Side-chain replacements in an antibody Fv against Cas2

The target is the bacterial CRISPR-associated endoribonuclease Cas2 3: MKMFTVISYDIVDDQRRTSVMKVLKGYGVRVQYSVFEAILDAREFHDLSNQLRKIIDPGQDSIRCYRLDQVAAQRTVIYGIGLTTTDPTHYMV

The starting binder is this antibody Fv: VH: QVQLQQSGPRLVRPSQTLSLTCAISGDSNPDVIALDSWIRQSPSRGLEWLGRTIVRGLGTNDYAVSVKSRITVNPDTSRNQFTLQLNSVTPEDTALYYCARSQSRKPGGEGTFLYWGQGTLVTVSS VL: QSALTQPASVSGSPGQSITISCTGTSSEIGDENEVSWYQQHPDKAPKVLLYEDSKRPSGVSSRFSGSKSGNTASLTISGLQAEDQADYHCSSETRDVQWVFGGGTKLTVL

The two are predicted to dock like this:
């Protein structure tokens, strides 16, 4: 089962942060400076998680992975610049 | 074997809106997020990325700073298409316009324009 | 609006190696900026040659190689062939989800 996964990270060290970014680019799309989106099944998520854990310093760094089913993903609300015109309710207020 | 086919007018008058459509076929991979961009090419500026929309993702569109105030990229997933609208055009917007697709997985990832349309030369003149 | 700096033209004879440079600012080409290279024949759309600084997609000859050092990326074509005569463009993704391209390099095979 593929799940929509949002990955947000706060990495202290520049080299570790670049390494995390490069791993995430192999799985998903950067949507903000430190936020990626990906569509992953359980095995892909496990493999991604293993790679990320090898890079981070657990005493200083954090990564959050939010795994969403289809209904939860569709309920996501987005504000700000770059909204598509196909959904006017998402335009910045 | 993703293919991109462009359509739209080739002559636009100054101050009007340039509108182009890109139809996508051969995309059979629902397991990746796709990113659909418009890129233009002129002798004076070379290749210029204009903006993108995200397909099967939740992120917002991204637009080049230089055209951000005038551009809209609209996905139409029901027709496997996306459009460019560039408002208030001037002769400086005369260029060969391409649509292109990136994907969230290798080869190339999101940062690489892997599939390209055939190009549409748009002239802006009175 | 910035563009990455490439030489306007380069030339070489069949069998030689040539290198095309692509230079940007530290925010355009640095450790966090992945460079791609595109080949464009006359009247054709660009075709990707390299991504992630040096990786080749399937079907691209190993004669094409890439590197990045400091704020300069390089495309090297070894064993130059007549069909390599084309325009070559570099691109980089900047940190605010922007892409910049180089001005392009016309390669002539003598």
């Amino acid at each position: 089962m593929k799940m929509f996964t949002v990955i947000s990270y706060d990495i202290v060290d520049d080299q570790r942060r670049t390494s995390v970014m490069k791993v995430l680019k192999g799985y998903g799309v950067r949507v903000q400076y430190s936020v990626f989106e990906a569509i992953l099944d359980a095995r892909e998520f496990h493999d991604l998680s293993n790679q990320l854990r090898k890079i981070i310093d657990p005493g200083q760094d954090s990564i959050r992975c939010y795994r969403l089913d289809q209904v939860a993903a569709q309920r996501t609300v987005i504000y700000g610049i770059g909204l598509t015109t196909t959904d006017p309710t998402h335009y910045m207020v | 074997q993703v293919q991109l086919q462009q359509s739209g007018p080739r002559l636009v008058r100054p101050s009007q809106t340039l509108s182009l459509t890109c139809a996508i076929s051969g995309d059979s991979n629902p397991d990746v997020i796709a990113l659909d961009s418009w890129i233009r090419q002129s002798p004076s500026r070379g290749l210029e990325w204009l903006g993108r929309t995200i397909v099967r993702g939740l992120g917002t569109n991204d637009y080049a700073v230089s055209v951000k105030s005038r551009i809209t990229v609209n996905p139409d997933t029901s027709r496997n298409q996306f459009t460019l609208q560039l408002n208030s055009v001037t002769p400086e917007d005369t260029a060969l316009y391409y649509c292109a697709r990136s994907q969230s997985r290798k080869p190339g990832g999101e940062g690489t324009f892997l599939y390209w349309g055939q190009g549409t030369l748009v002239t802006v003149s009175s | 609006q910035s563009a990455l700096t490439q030489p306007a033209s380069v030339s070489g004879s069949p069998g030689q190696s040539i290198t095309i440079s692509c230079t940007g600012t530290s925010s355009e080409i640095g450790d966090e900026n992945e460079v791609s290279w595109y080949q464009q024949h006359p009247d054709k759309a660009p075709k990707v040659l390299l991504y992630e600084d040096s990786k080749r997609p399937s079907g691209v000859s190993s004669r094409f190689s890439g590197s990045k050092s400091g704020n300069t990326a390089s495309l090297t074509i070894s064993g130059l062939q007549a069909e390599d005569q084309a325009d070559y463009h570099c691109s980089s993704e900047t940190r605010d989800v922007q892409w910049v391209f180089g001005g392009g390099t016309k390669l002539t095979v003598l």

Numbering runs sequentially along each chain and follows no antibody scheme. Binder residues always carry VH or VL, and unlabelled residues belong to the target. The structures are computed, and every effect on binding is a judgement drawn from how a predicted interface is rated, with nothing measured.

Let's look at the site. VH lies across the target's strands, with VH I33 against V29, E37, A38 and I39, and VH L58 against F4, E37 and T76. VH R52 hydrogen-bonds to the backbone of R30, while VH R105 forms a salt bridge with E44. VL faces a helix bearing R17, T18, K22 and K25, where VL E93 and VH E110 pair with K25. We compare each design with its parent, the best design so far.

We begin with VL E34D, in CDR-L1, where the glutamate only grazes K22 and K25. The replacement is predicted to be neutral. Aspartate keeps a faint contact with K22 alone, so shortening an acid this loosely engaged probably costs little. The starting Fv remains the parent.

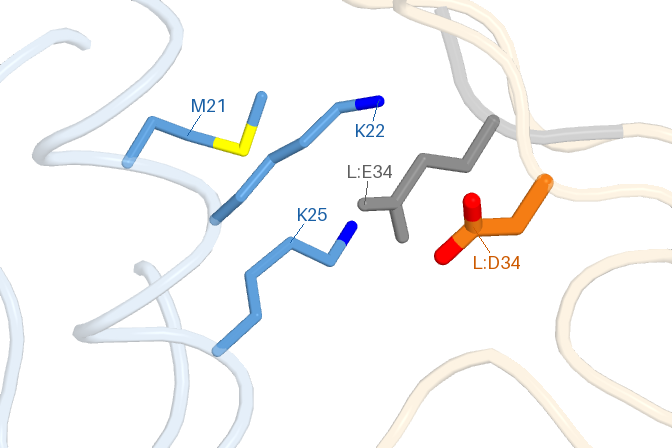
VL E34D is shown with the old side chain in gray, the new one in orange, and target M21, K22 and K25 in blue. Each close-up shows one of several predicted models, with close polar atoms joined by dashes; some don't hold up in repeat predictions, and the text doesn't count them.

Over in CDR-H2, VH T60S changes a threonine that hydrogen-bonds to the backbone of I81 and rests against G82 and L83. Binding is expected to stay about the same. Serine keeps the hydrogen bond and the G82 contact but lets go of L83, while VH N61 gains a hydrogen bond to the G82 backbone. The threonine's methyl group seems dispensable.

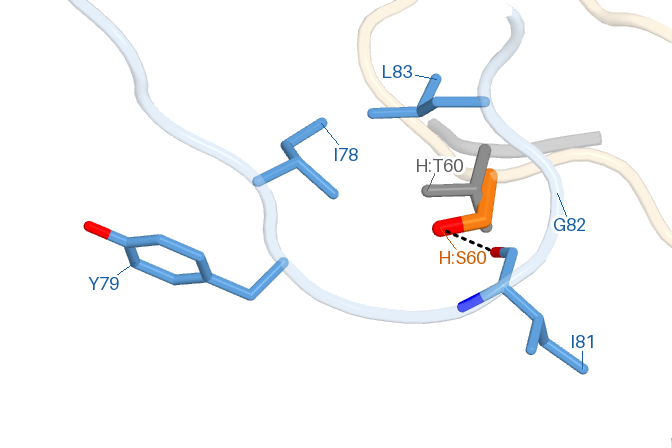
VH T60S is shown with target I78, I81, G82 and L83.

VL D31E lengthens a CDR-L1 aspartate that just brushes T18 and K22. It is predicted to make little difference. The glutamate hydrogen-bonds to K22 through its own backbone, an interaction that makes no direct use of the longer side chain.

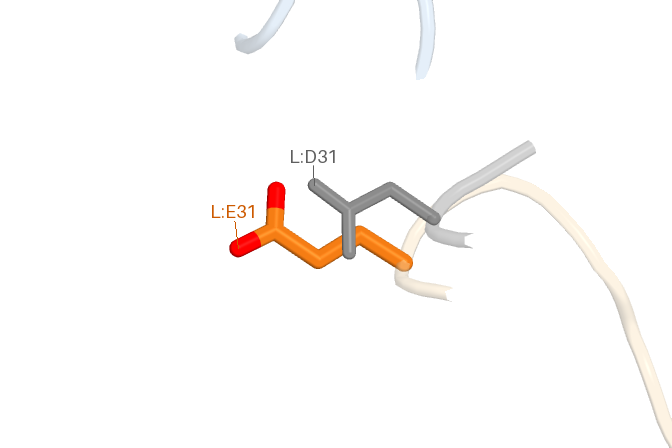
VL D31E is shown with no target residue near enough to draw.

Now consider VH L58I. This CDR-H2 leucine lies against F4, E37 and T76, and its backbone hydrogen-bonds to E37. The replacement is predicted to be neutral. Isoleucine retains that bond and touches F4, A73, T76 and I78, apparently trading one set of packing contacts for a comparable one.

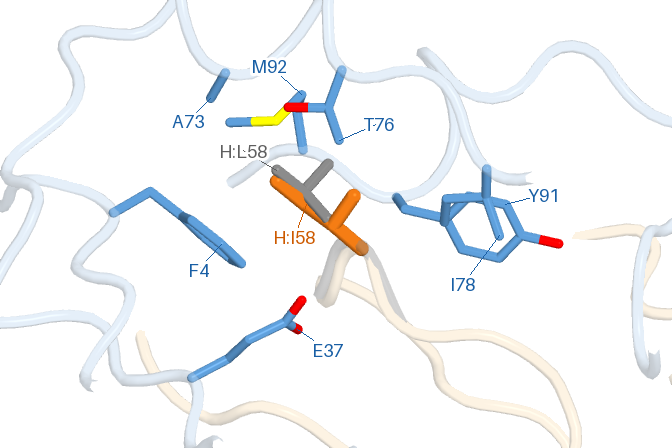
VH L58I is shown among target F4, E37, A73, T76 and I78.

In the same loop, VH R56K replaces an arginine in glancing contact with F4 and I39. It is expected neither to help nor to hurt. Lysine keeps the charge and the same light contacts, suggesting that arginine's guanidinium group has no special role here.

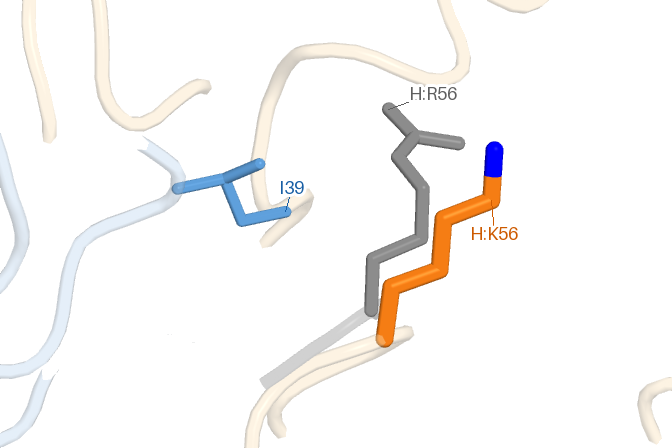
VH R56K is shown beside target I39.

VH I54W puts tryptophan at a CDR-H2 position where isoleucine scarcely reaches V31. This design is predicted to bind worse. Its placement on the target is too uncertain for us to read new contacts. The large ring may crowd the loop or the interface, but that is conjecture.

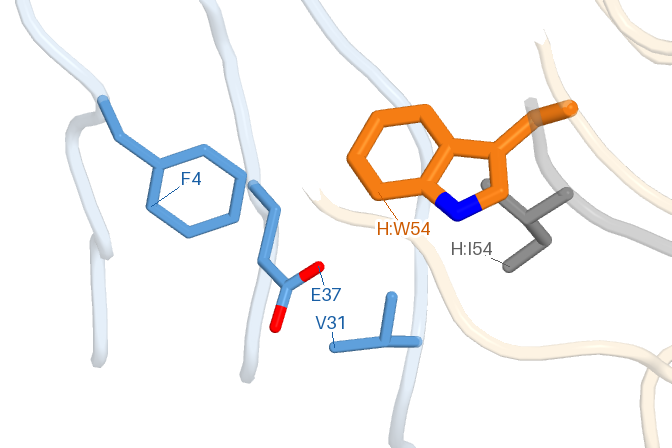
VH I54W is shown with target F4, V31 and E37.

With VH L58V we return to the leucine that meets F4, E37 and T76. Predicted binding is essentially unchanged. Valine touches F4, T76 and I78 and preserves the backbone hydrogen bond to E37. Since leucine, isoleucine and valine fare alike, this patch seems to accept a range of branched aliphatic shapes.

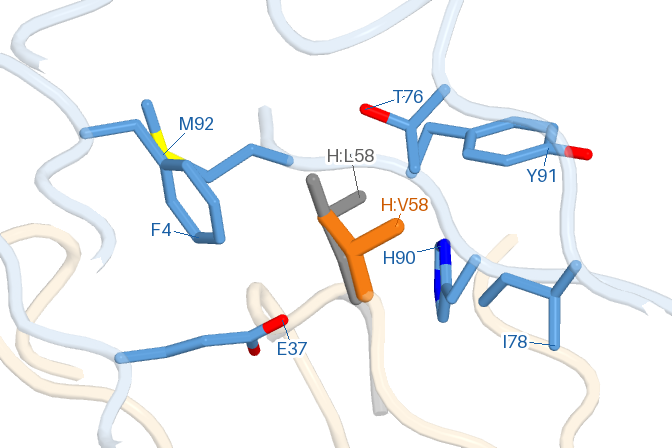
VH L58V is shown among target F4, E37, T76 and I78.

VH D31T removes a negative charge from CDR-H1, where the aspartate leans on K2. The replacement is predicted to be neutral. Threonine still meets K2, so the charge appears unnecessary. Elsewhere, VH L58 picks up Y91, VL E34 settles against K25, and VL R95 approaches the similarly charged R30.

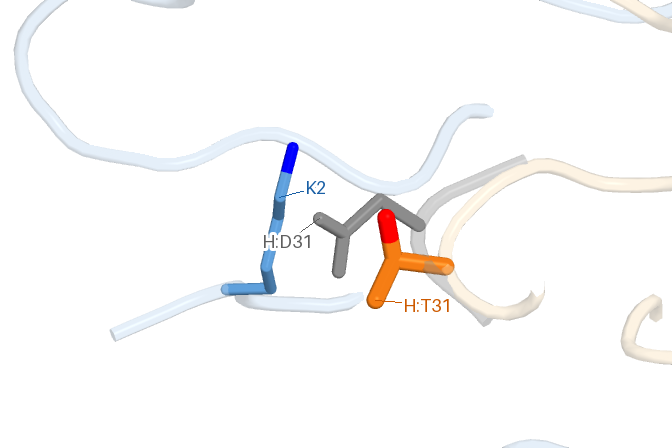
VH D31T is shown next to target K2.

In CDR-L3, VL R95K exchanges an arginine that lies against Y33. This design is predicted to bind about as well as the parent, which is still the starting Fv. Lysine also lies against Y33, and either long, basic side chain can presumably supply that contact.

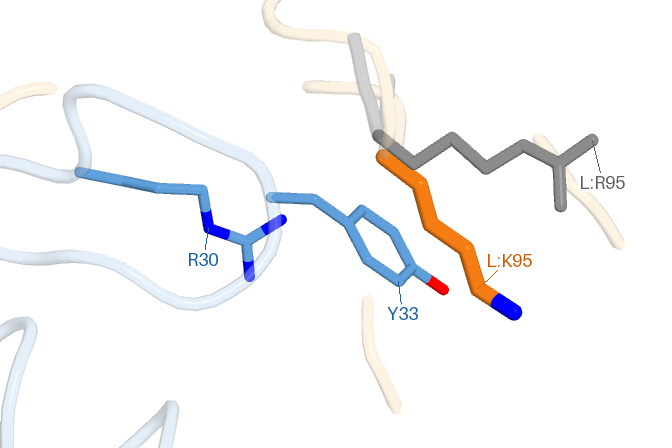
VL R95K is shown with target R30 and Y33.

VH T60G removes the side chain that hydrogen-bonds to the I81 backbone and touches G82 and L83. The replacement is predicted to boost binding greatly, and this design becomes the parent. Glycine itself only skims I78. VL V97 gains contact with R30, and VH L58 loses its backbone hydrogen bond to E37.

Those contacts hardly explain so large a gain. Recall that serine keeps the bond to I81 and fares like threonine. Glycine allows backbone angles that are difficult for both, so one plausible reading is that CDR-H2 relaxes and lets the Fv sit differently. A hydrogen bond in a model does not by itself show that a residue is worth keeping.

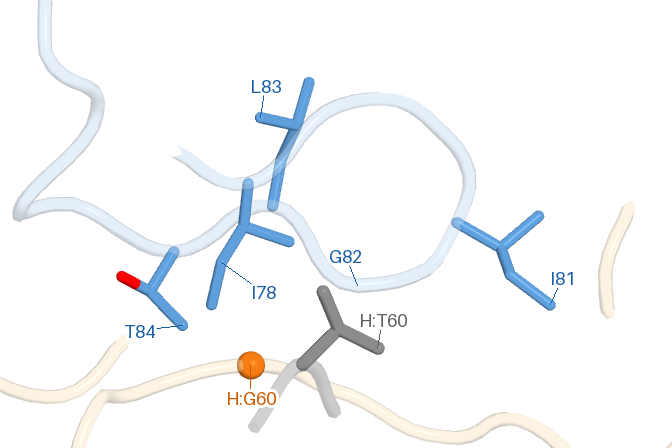
VH T60G is shown with target I78, I81, G82 and L83.

On this new parent, VH G57A adds a methyl group to a CDR-H2 glycine that lightly touches F4. It is predicted to impair binding. Alanine makes fuller contact with F4, so the cost probably lies elsewhere, perhaps in a loop shape that suits glycine. We keep the glycine.

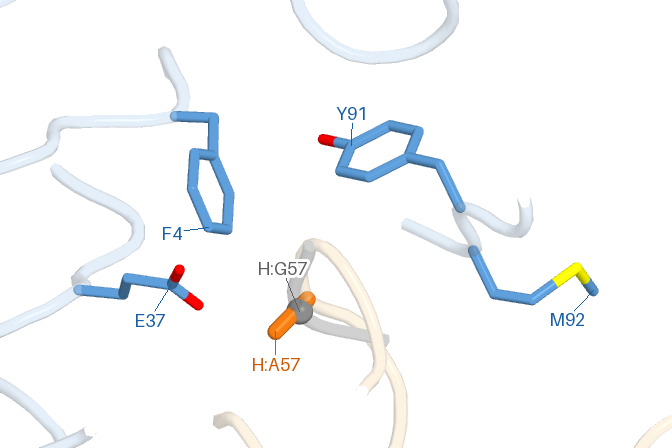
VH G57A is shown with target F4, E37, Y91 and M92.

VH K106S changes a CDR-H3 lysine that has no consistent contact with the target. The replacement is predicted to improve binding, and the parent now carries VH T60G + VH K106S. Serine has no lasting contact either. Elsewhere, VL E34 gains packing against K25, and VH R105 loses its packing against Y27. The contacts offer no clear cause, though shedding a positive charge may suit a site rich in lysine and arginine.

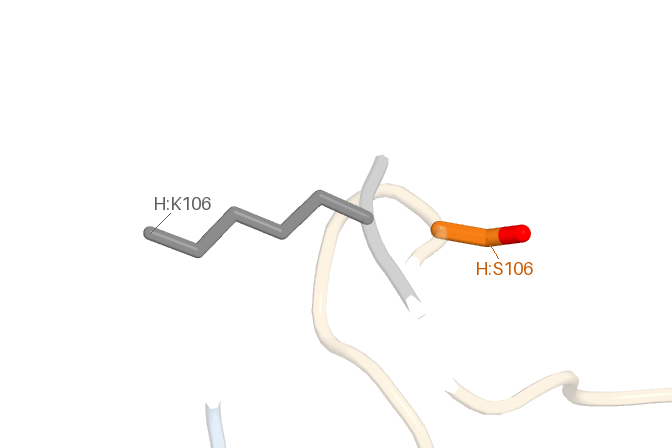
VH K106S is shown with no target residue within drawing range.

Back in CDR-H2, VH G59I replaces a glycine at the fringe of I78, Y91 and V93. It is expected to hurt. Isoleucine presses against Y91, but VH L58 loses A73, VH S104 loses G28, and VH R105 loses its hydrogen bond to the Y27 backbone. The added bulk seems to buy a local contact by unsettling others, and the parent stands.

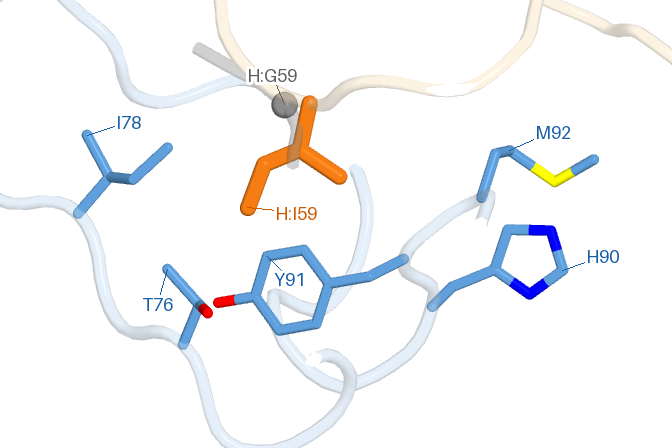
VH G59I is shown among target T76, I78, H90, Y91 and M92.

VH L35P introduces proline into CDR-H1, where leucine rests on V29. The replacement is predicted to be neutral and is not carried forward. Proline still covers V29, which may be all this position needs to do. VH D31 gains a salt bridge with K2, and VH L58 recovers its backbone hydrogen bond to E37, with no evident net benefit.

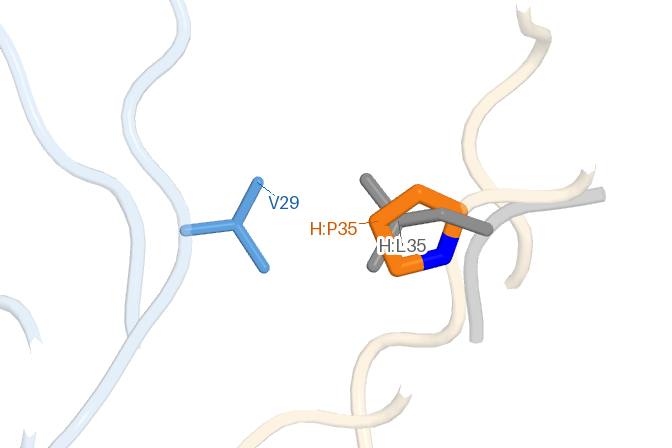
VH L35P is shown beside target V29.

Next comes VL R95Y. In the current parent, this arginine lies against R30 and Y33 and hydrogen-bonds to Y33, while sitting near the positive charges of R17 and R30. The replacement is predicted to diminish binding. Tyrosine keeps only the packing against Y33. VH I54 gains contact with V31 and VH L58 regains its backbone bond to E37, but VH R105 loses its bond to the Y27 backbone. Given that lysine is tolerated in the starting Fv, a long, flexible side chain may matter more here than relief from charge repulsion.

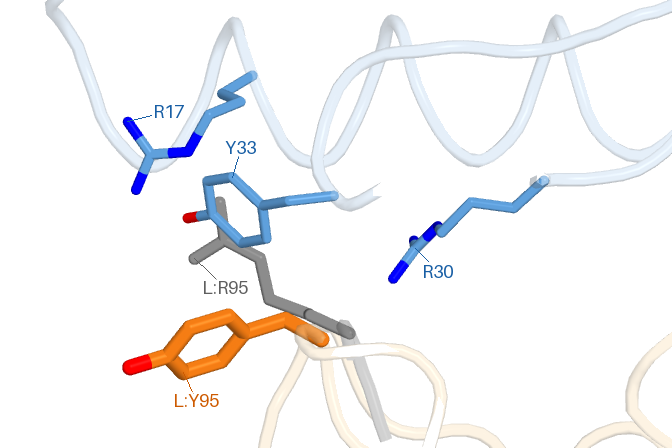
VL R95Y is shown with target R17, R30 and Y33.

VL E32L changes a CDR-L1 glutamate that, in this parent, forms a salt bridge with R17 and sits against T18 and M21. The design is predicted to bind far worse. Leucine retains only T18. The changes extend into VH, where VH L58 loses its packing against E37 and VH R105 its bond to the Y27 backbone. A new salt bridge from VH D31 to K2 and backbone bonds from VH L58 and VH G59 to E37 do not compensate. The likeliest cause is that leucine cannot pair with the charge of R17.

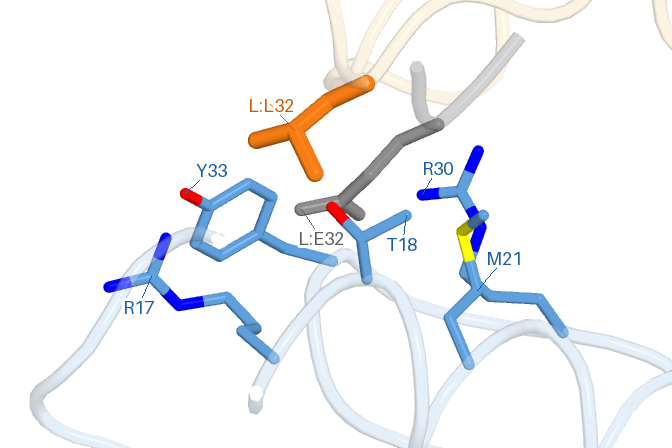
VL E32L is shown with target R17, T18, M21, R30 and Y33.

Next door, VL D31L replaces the aspartate that skirts T18 and K22. It is predicted to be neutral, so the parent stays. Leucine makes only slight contact with D14, T18 and K22, while VL E32 adds packing against R17. With glutamate also tolerated earlier, this position looks peripheral. The same move from acid to leucine can thus play out very differently at adjacent residues.

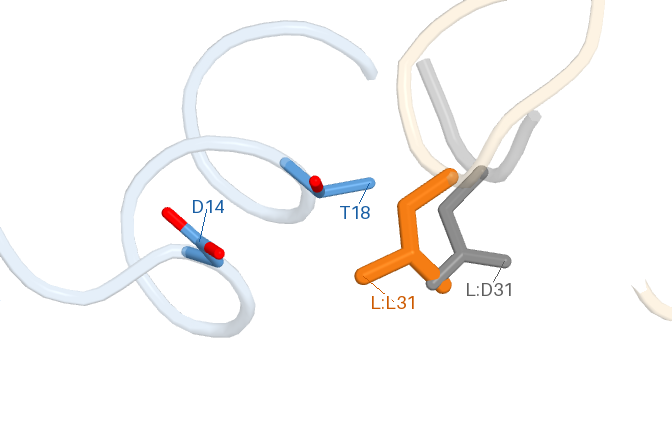
VL D31L is shown near target D14 and T18.

The best design overall is VH T60G + VH K106S. It is predicted to bind far better than the starting Fv, and its interface is modelled with moderate confidence. Here is its sequence: VH: QVQLQQSGPRLVRPSQTLSLTCAISGDSNPDVIALDSWIRQSPSRGLEWLGRTIVRGLGGNDYAVSVKSRITVNPDTSRNQFTLQLNSVTPEDTALYYCARSQSRSPGGEGTFLYWGQGTLVTVSS VL: QSALTQPASVSGSPGQSITISCTGTSSEIGDENEVSWYQQHPDKAPKVLLYEDSKRPSGVSSRFSGSKSGNTASLTISGLQAEDQADYHCSSETRDVQWVFGGGTKLTVL

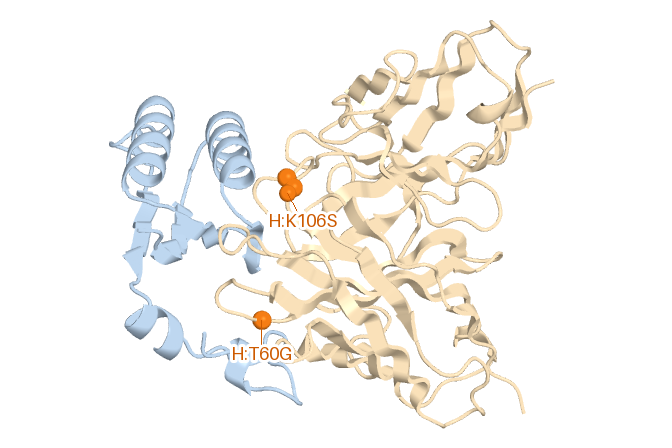
The whole final complex is shown with the target in pale blue, the binder in pale orange, and the replacements VH T60G + VH K106S marked by orange spheres.

So what does this target want? Along its basic helix, the predictions favor well-placed acids, most clearly VL E32 facing R17. VL E93 and VH E110 pair with K25, VH R105 pairs with E44, and VH R52 bonds to the R30 backbone, while VH I33 and VL V97 supply nonpolar packing. Apart from VL E32, these positions are not varied here, so their importance rests on modelled contacts alone.

The predictions also favor a long, flexible, basic residue at VL 95 against Y33. They accept leucine, isoleucine or valine at VH 58 against F4, and leucine or proline at VH 35 against V29. In CDR-H2 they favor glycine at VH 57, VH 59 and especially VH 60, and at VH 106 they prefer a small, uncharged serine to lysine. They argue against adding side chains at those glycines, against tryptophan at VH 54 or tyrosine at VL 95, and most strongly against trading the acid at VL 32 for a nonpolar leucine.